Sixteen variants of a minibinder against a DUF695 domain protein

The target is a DUF695 domain-containing protein from Lactobacillus, shown here as a sequence that may be just one domain of it: MIILKIIPPNYFIVIGVGGYNSIADNNSYFDNYYLPKYVEKITLISMLLMSWYSVEIAFHADDKESELYKYSDKEFTAEDVDILIKLISGSMHHKGYIHFLFKDDEGEEFLMYIYGDSTIGFCNMTEKTKKYVEAQVNKQGLSLWLDESE

The binder is a 67-residue helical minibinder, and its starting sequence is: NMVKDIADELDDEELEIFKEFIVALRDGDEERIEELFKKYMSKNKKLYLFMRMVKAMYGPKAYDKLN

Folding the sequences together gives this model.
């Protein structure tokens, strides 16, 4: 059992080069036309990272009426592909939170989380890891942004 | 599109296998699909995960996305 403890992230995926994040938030055009493509991009990035790093995954849903509630507070691995696709999409549609605890071959851990409003954050990346993650994010036409406000 | 983005992450050998998988999806060849999963699940984690993801998200329509 994993208790999800959110460490404040300092890097975030943003839509496009710097400008699209504010347009994407809480917008009916975003929900109808862009969000499905955005979910695909985040799913691909997630799978790339899971192919490169070892990973432990946890999910949480508060809504007992959600079909995803049965996955709440359970652990997953990269082998659970079909489930993880549902959980990533659900987390990007306000149905829960998913956390990926990645570990490189030197034992350095970093966290990626997908919060219920399509916020994708990273914690504790080394400079080497940040460069790799940023490359994968940029390939999807997205940007990795450093939050310096806190 | 995501299927093409996946293809771009694959070397030449991996790409040939992925194309065979995509054809198997189009044709509904479940026996061949399972052969490919079993063959690569321990040999090439990246390719295996991509095949699993593409089947789950697109099924037979993945062929149209690549071609």
């Amino acid at each position: 059992m994993i208790i999800l403890k959110i460490i404040p992230p300092n890097y975030f995926i943003v839509i496009g080069v710097g400008g699209y994040n504010s347009i994407a938030d809480n917008n009916s055009y975003f929900d109808n036309y862009y969000l499905p493509k955005y979910v695909e991009k985040i799913t691909l990035i997630s799978m790339l990272l899971m192919s490169w790093y070892s990973v432990e995954i946890a999910f949480h849903a508060d809504d007992k009426e959600s079909e995803l509630y049965k996955y709440s507070d359970k652990e997953f691995t990269a082998e659970d592909v079909d489930i993880l696709i549902k959980l990533i999409s659900g987390s990007m549609h306000h149905k829960g939170y998913i956390h990926f605890l990645f570990k490189d071959d030197e034992g350095e851990e970093f966290l990626m989380y997908i919060y219920g409003d399509s916020t994708i954050g990273f914690c504790n990346m080394t400079e080497k890891t940040k460069k790799y993650v940023e490359a994968q994010v940029n390939k999807q036409g997205l940007s990795l942004w450093l939050d310096e406000s806190e | 599109n995501m299927v093409k983005d996946i293809a771009d992450e694959l070397d030449d050998e991996e790409l040939e296998i992925f194309k065979e998988f995509i054809v198997a999806l189009r044709d509904g060849d479940e026996e061949r699909i399972e052969e490919l999963f079993k063959k690569y699940m321990s040999k090439n984690k990246k390719l295996y995960l991509f095949m699993r993801m593409v089947k789950a998200m697109y099924g037979p329509k993945a062929y149209d996305k690549l071609n």

Every structure here is computed, and so is every binding effect: these are predictions, not measurements.

The site on the target is mostly helical. One helix offers E40, T43, L44, M47, L48, M50 and S51, a greasy strip with an acidic residue at one end. Beside it lie V81, D82 and I85, the loop residues Y53, A78 and E79, and a polar patch of Q136, K139 and Q140. The binder meets this surface with two helices. From helix 1, M2 and I6 rest on target L44, while E9 touches L48 and forms a salt bridge with K139. Helix 4 does the rest: K45, K46 and L49 sit around M50 and S51, F50 and M53 cover the greasy strip, R52 pairs with D82, and M57 and Y58 reach E40.

The first variant is Y48F. Y48 sits on helix 4 of the binder, where it only grazes target E79. The interaction between the target and the Y48F variant suffers, by a large predicted margin. F48 has no lasting contact with the target. The substitution removes only a hydroxyl, so the loss of polarity near an acidic residue may matter, though so slight a starting contact does not really account for so large a drop.

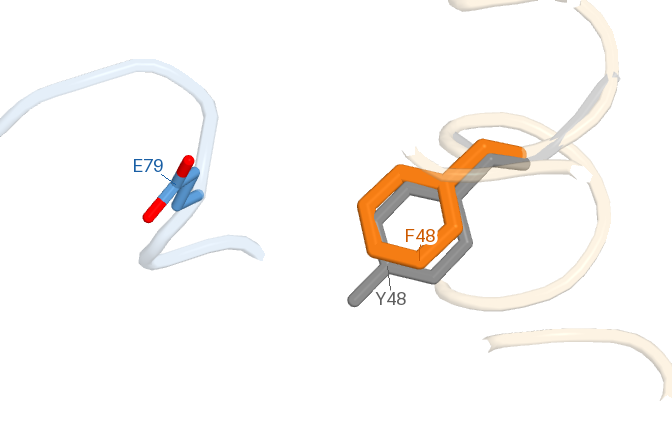
Y48F on the binder, with the old side chain in gray, the new one in orange and target residue E79 in blue. Dashes in these pictures mark polar contacts in a single prediction; a bond that most other predictions lack is treated as absent in the text.

Next comes a triple variant, K46N/L49W/R52H, all on helix 4. In the best design so far, still the starting one, K46 lies against target S51, L49 covers M50, S51 and A78, and R52 touches V81 and pairs with D82. For the K46N/L49W/R52H variant, binding to the target probably deteriorates, and severely. The model finds no placement it can trust, so there are no new contacts to read. Three neighboring positions changed together, and the result cannot be pinned on any one of them.

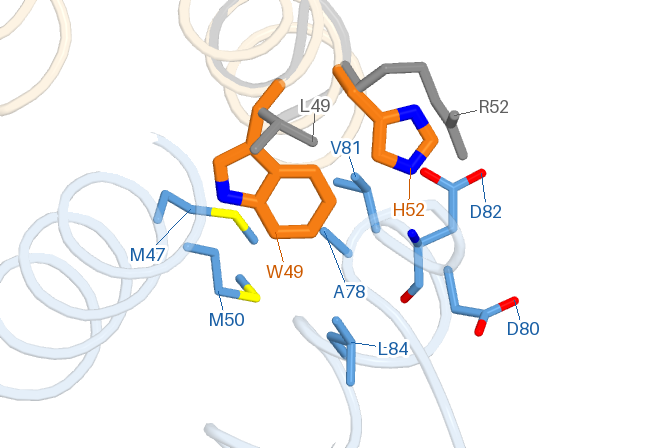
L49W and R52H laid onto the earlier design's pose, near target residues M50, A78, V81 and D82.

The M2V variant moves to helix 1, where M2 rests on target E40 and L44. What is modeled in this case is a shorter, branched side chain, and it appears to enhance binding to the target. V2 keeps both contacts, and M57, over on helix 4, now also touches T43. A compact nonpolar side chain probably suits L44 well enough that methionine's extra length is not needed. M2V is carried forward as the best design so far.

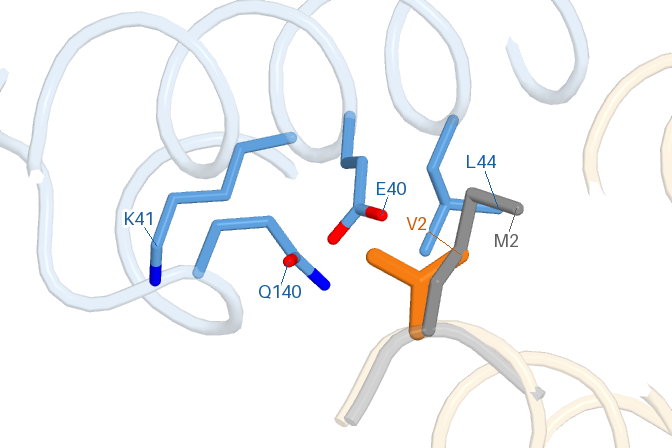
M2V at the start of binder helix 1, with target residues E40, K41, L44 and Q140.

M57I returns to helix 4. M57 lies against target E40, T43 and I85. The interaction between the target and the M57I variant is unaffected, as far as the prediction can tell. I57 only skims the same three residues, so the contact thins without a visible cost. Both side chains are nonpolar, which may be most of what this spot asks for. The best design so far keeps M57.

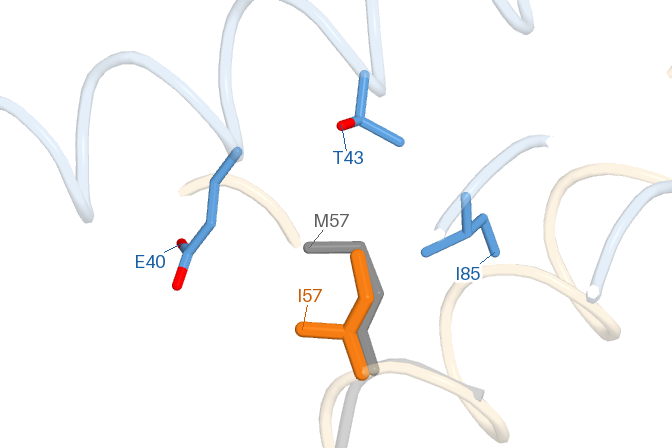
M57I on binder helix 4, with target residues E40, T43 and I85.

V2K revisits the position that now holds valine, in contact with E40 and L44. For the V2K variant, binding to the target probably deteriorates, again by a large margin. On paper the lysine does more: it touches E40, K41, L44 and Q140 and hydrogen-bonds to Q140, while K45 gains a hydrogen bond to the backbone of Y53. The likely trouble is a positive charge set against nonpolar L44 and close to another lysine, K41. A longer list of contacts is not the same thing as a better fit. V2 stays.

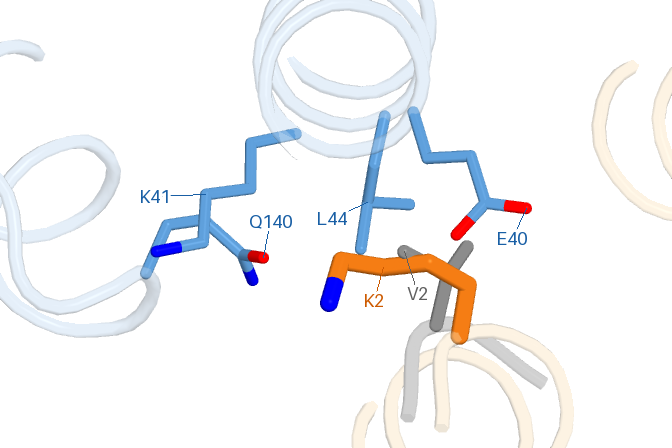
V2K on binder helix 1, with target residues E40, K41, L44 and Q140.

E9Y sits further along helix 1. E9 touches target L48 and holds a salt bridge with K139. What is modeled in this case is the exchange of that charge for an aromatic ring, and it appears to enhance binding to the target. Y9 lies against both L48 and K139. Elsewhere, Y48 now hydrogen-bonds to E79 and R52 to the backbone of E79, while M53 lets go of I85. A plausible reason is that a broad ring can cover leucine and the nonpolar part of lysine together, which repays the lost salt bridge. E9Y joins M2V in the best design so far.

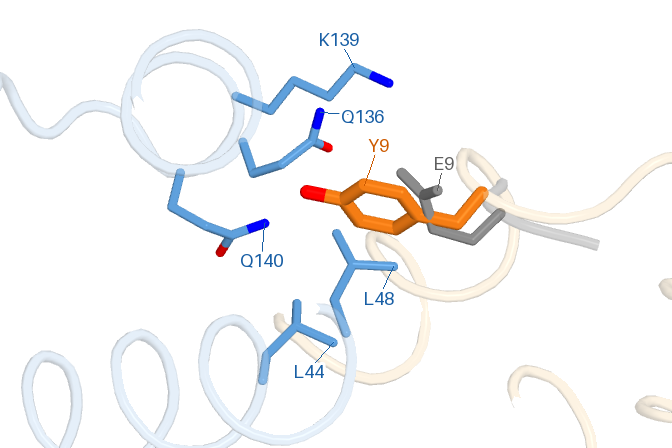
E9Y on binder helix 1, with target residues L44, L48, Q136, K139 and Q140.

L49F tests the helix 4 leucine that covers target M50, S51 and A78. The interaction between the target and the L49F variant is unaffected in the prediction. F49 spreads further, reaching M47 and V81 as well, and R52 gains a salt bridge with E79. Against that, K45 loses its hydrogen bond to the backbone of M50, M57 loses T43, and Y58 no longer rests on E40. The gains and losses may simply offset each other. L49 is retained.

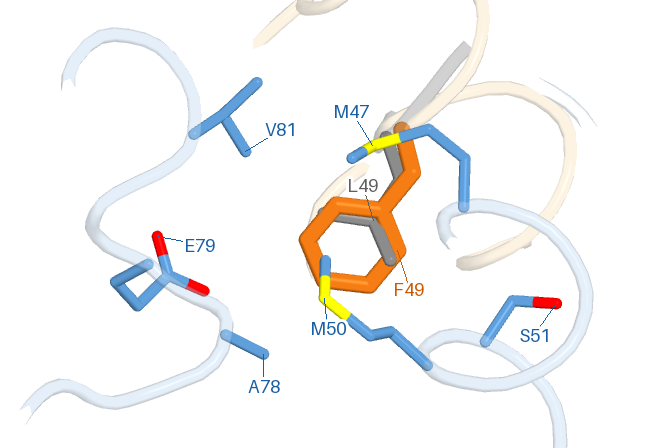
L49F on binder helix 4, with target residues M47, M50, S51, A78, E79 and V81.

Y58F concerns the far end of helix 4, where Y58 lies on target E40 and hydrogen-bonds to it. For the Y58F variant, binding to the target probably persists unchanged. F58 still lies on E40 but has no hydroxyl to bond with it. M53 regains I85, while the hydrogen bonds from Y48 and R52 to E79 disappear. The hydrogen bond to E40 seems to be worth little here, perhaps because the ring keeps its contact without it. The best design so far is not updated.

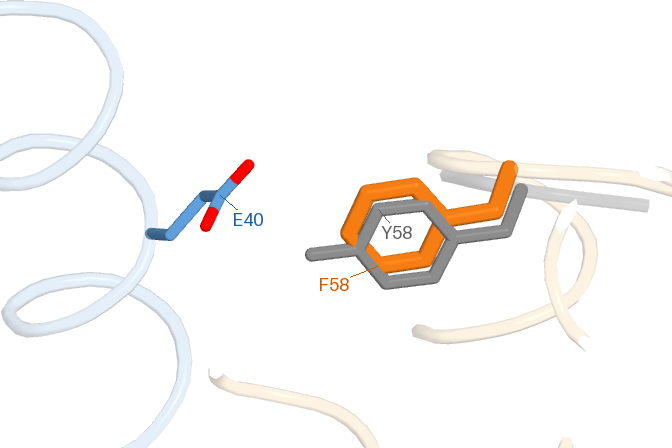
Y58F on binder helix 4, with target residue E40.

D64E lies in helix 5, away from the interface, and D64 has no steady contact with the target. What is modeled in this case is one acidic residue replacing another, and it appears to leave binding to the target unaffected. E64 makes no steady contact either. The hydrogen bonds from Y48 and R52 to E79 are again missing from the model, yet the prediction does not move, a caution against reading too much into either one. D64 remains.

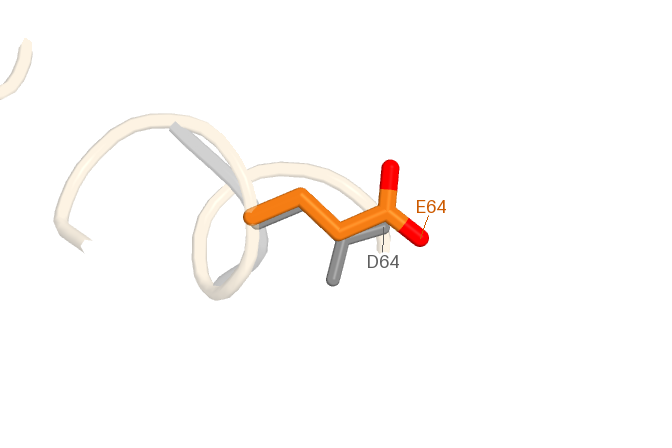
D64E on binder helix 5, where no target residue is close enough to be drawn.

Y48R returns to position 48, where the tyrosine now hydrogen-bonds to target E79. The interaction between the target and the Y48R variant suffers, according to the prediction, though less drastically than with Y48F. R48 forms a salt bridge with E79, and so does R52, while M57 loses T43. Opposite charges ought to be welcome here, so the contacts do not explain the decline. One possibility is that two arginines crowding one glutamate is redundant. Y48 stays.

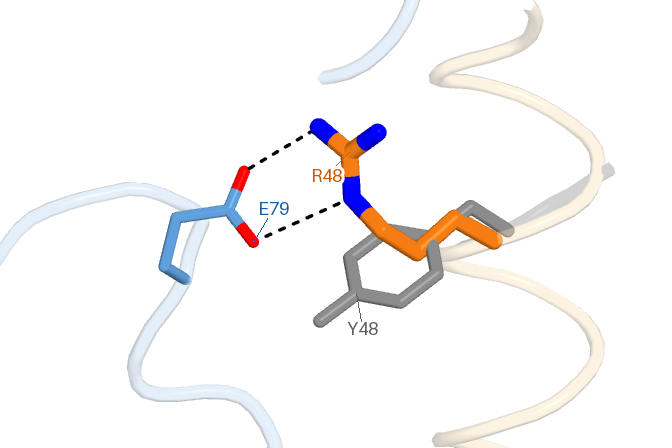
Y48R on binder helix 4, with target residue E79.

K46S/L49K/M57E changes three helix 4 residues at once. K46 lies against target S51, L49 covers M50, S51 and A78, and M57 touches E40, T43 and I85. For the K46S/L49K/M57E variant, binding to the target probably deteriorates, and badly. The model again offers no trustworthy placement. Two nonpolar contacts have become charged, and M57E sets an acid near E40, which is a reasonable suspicion but not a proof, since the three substitutions were never separated.

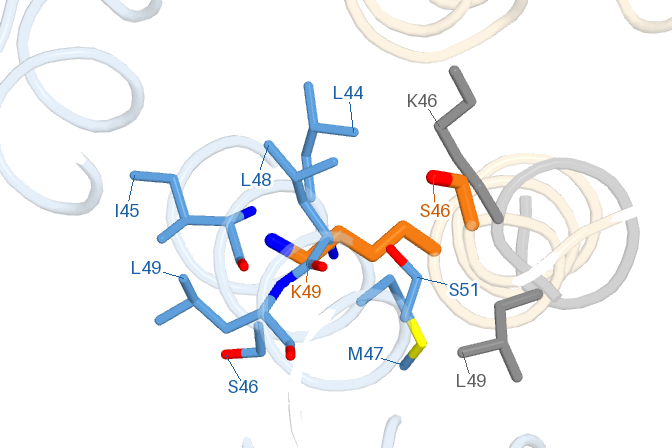
K46S and L49K laid onto the earlier design's pose, near target residues M47, L48 and S51.

F50H goes to the middle of the greasy strip, where F50 lies on target L44, M47 and L48. What is modeled in this case is a smaller, more polar ring, and it appears to impair binding to the target heavily. H50 keeps M47 and L48 but loses L44. M53 picks up I85, and the hydrogen bonds from Y48 and R52 to E79 go. Histidine's polarity is probably a poor match for a surface of leucine and methionine. F50 stays in the best design so far.

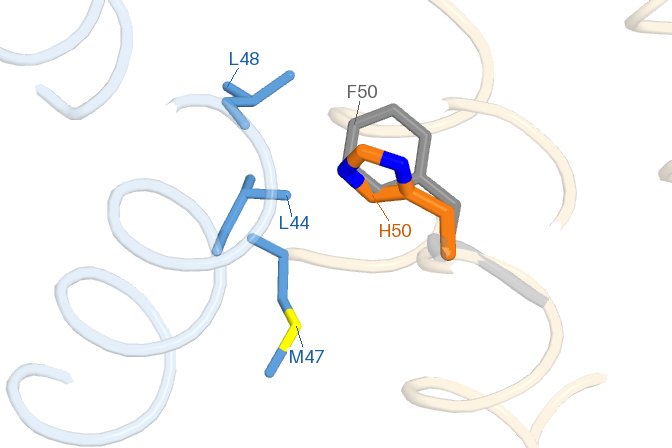
F50H on binder helix 4, with target residues L44, M47 and L48.

K45Y alters a lysine that hydrogen-bonds to the backbone of target M50 and touches S51. The interaction between the target and the K45Y variant is unaffected in the prediction. Y45 turns to other partners, resting on A78 and hydrogen-bonding to E79, while R52 gains a salt bridge with E79. One set of contacts seems to stand in for the other. K45 is kept.

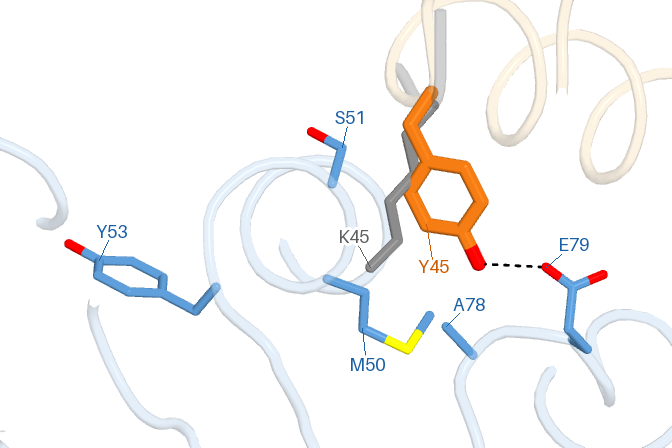
K45Y on binder helix 4, with target residues M50, S51, Y53, A78 and E79.

K45R/F50L/Y58F combines three helix 4 substitutions. K45 bonds to the backbone of M50 and touches S51, F50 lies on L44, M47 and L48, and Y58 touches E40 and hydrogen-bonds to it. For the K45R/F50L/Y58F variant, binding to the target probably improves. R45 repeats the lysine's contacts, L50 is left touching only L48, and F58 keeps its place on E40 without the hydrogen bond. Y58F alone changed nothing noticeable, so the gain likely needs K45R, F50L or the combination, but nothing here says which. All three are carried forward.

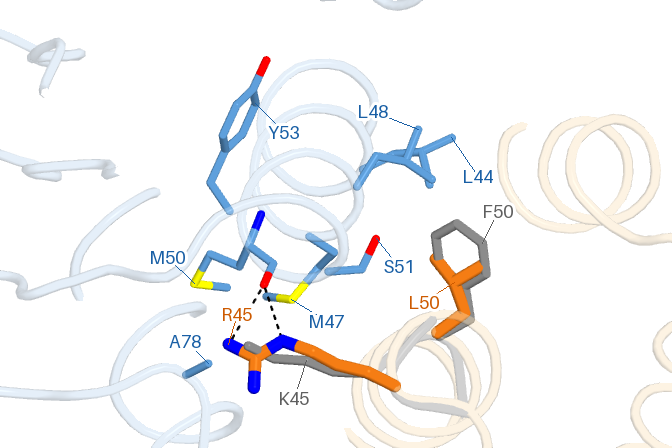
K45R and F50L on binder helix 4, with target residues L44, M47, L48, M50, S51, Y53 and A78.

R52Y acts on an arginine that, in this new best design so far, touches target V81, pairs with E79 in a salt bridge and hydrogen-bonds to that residue's backbone. What is modeled in this case is a neutral aromatic in its place, and it appears to impair binding to the target. Y52 keeps only V81, and Y48 loses its hydrogen bond to E79. Losing a positive charge beside the acidic E79 is the likely reason. R52 stays.

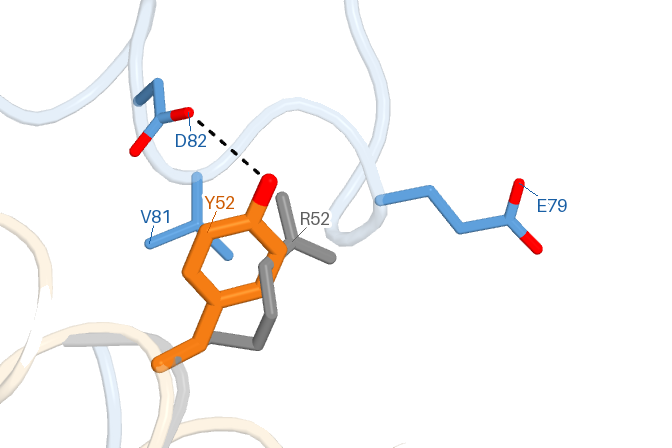
R52Y on binder helix 4, with target residues E79, V81 and D82.

R52Q puts a neutral but still polar side chain in the same spot, replacing the same arginine contacts with V81 and E79. The interaction between the target and the R52Q variant suffers in the prediction. Q52 also keeps only V81. M53 gains I85, but Y48 loses E79 and L50 loses L48. Polarity alone does not seem to replace the charge, in keeping with R52Y.

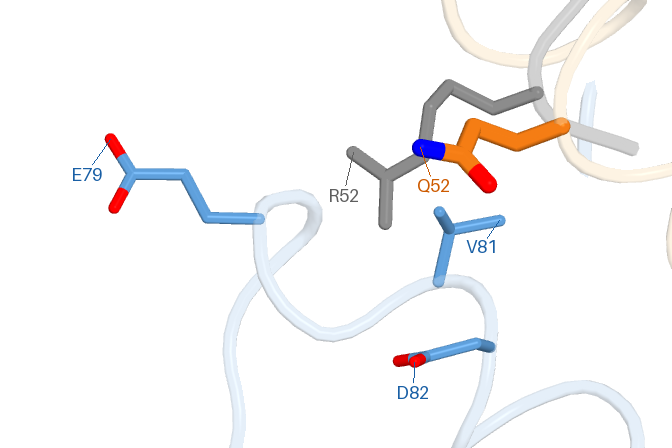
R52Q on binder helix 4, with target residues E79, V81 and D82.

The overall best is therefore the K45R/F50L/Y58F variant, which also carries M2V and E9Y. It is predicted to bind far better than the starting design, with a confidently modeled interface: NVVKDIADYLDDEELEIFKEFIVALRDGDEERIEELFKKYMSKNRKLYLLMRMVKAMFGPKAYDKLN

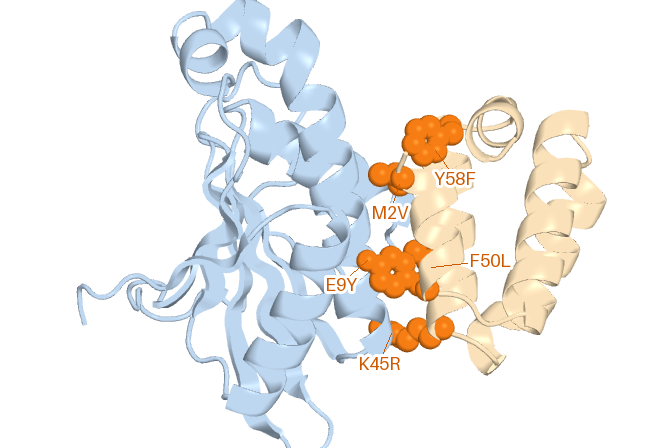
The whole final complex, with the target in pale blue, the binder in pale orange and the side chains that differ from the start as orange spheres.

What does this target want from a binder? The predictions favor a nonpolar first helix against L44: valine at position 2 does better than methionine, and lysine there does much worse. At position 9 they favor tyrosine, which covers L48 and K139, over a glutamate that pairs with K139.

On helix 4, position 52 favors arginine beside E79, since neither tyrosine nor glutamine makes up for it. Position 48 favors tyrosine over both phenylalanine and arginine, though the contacts do not fully say why. Position 50 faces leucines and methionine and should stay nonpolar: histidine is predicted to be costly, while leucine is tolerated at least alongside K45R and Y58F. Position 49 accepts leucine or phenylalanine, position 57 methionine or isoleucine, and position 58 tyrosine or phenylalanine. Position 45 works as lysine or tyrosine, and as arginine within the winning combination.

The things to avoid are a charge against L44, a polar ring on the greasy strip, and the loss of the positive charge near E79. Multiple changes across positions 46, 49, 52 and 57 also went badly, but which of them did the harm remains open.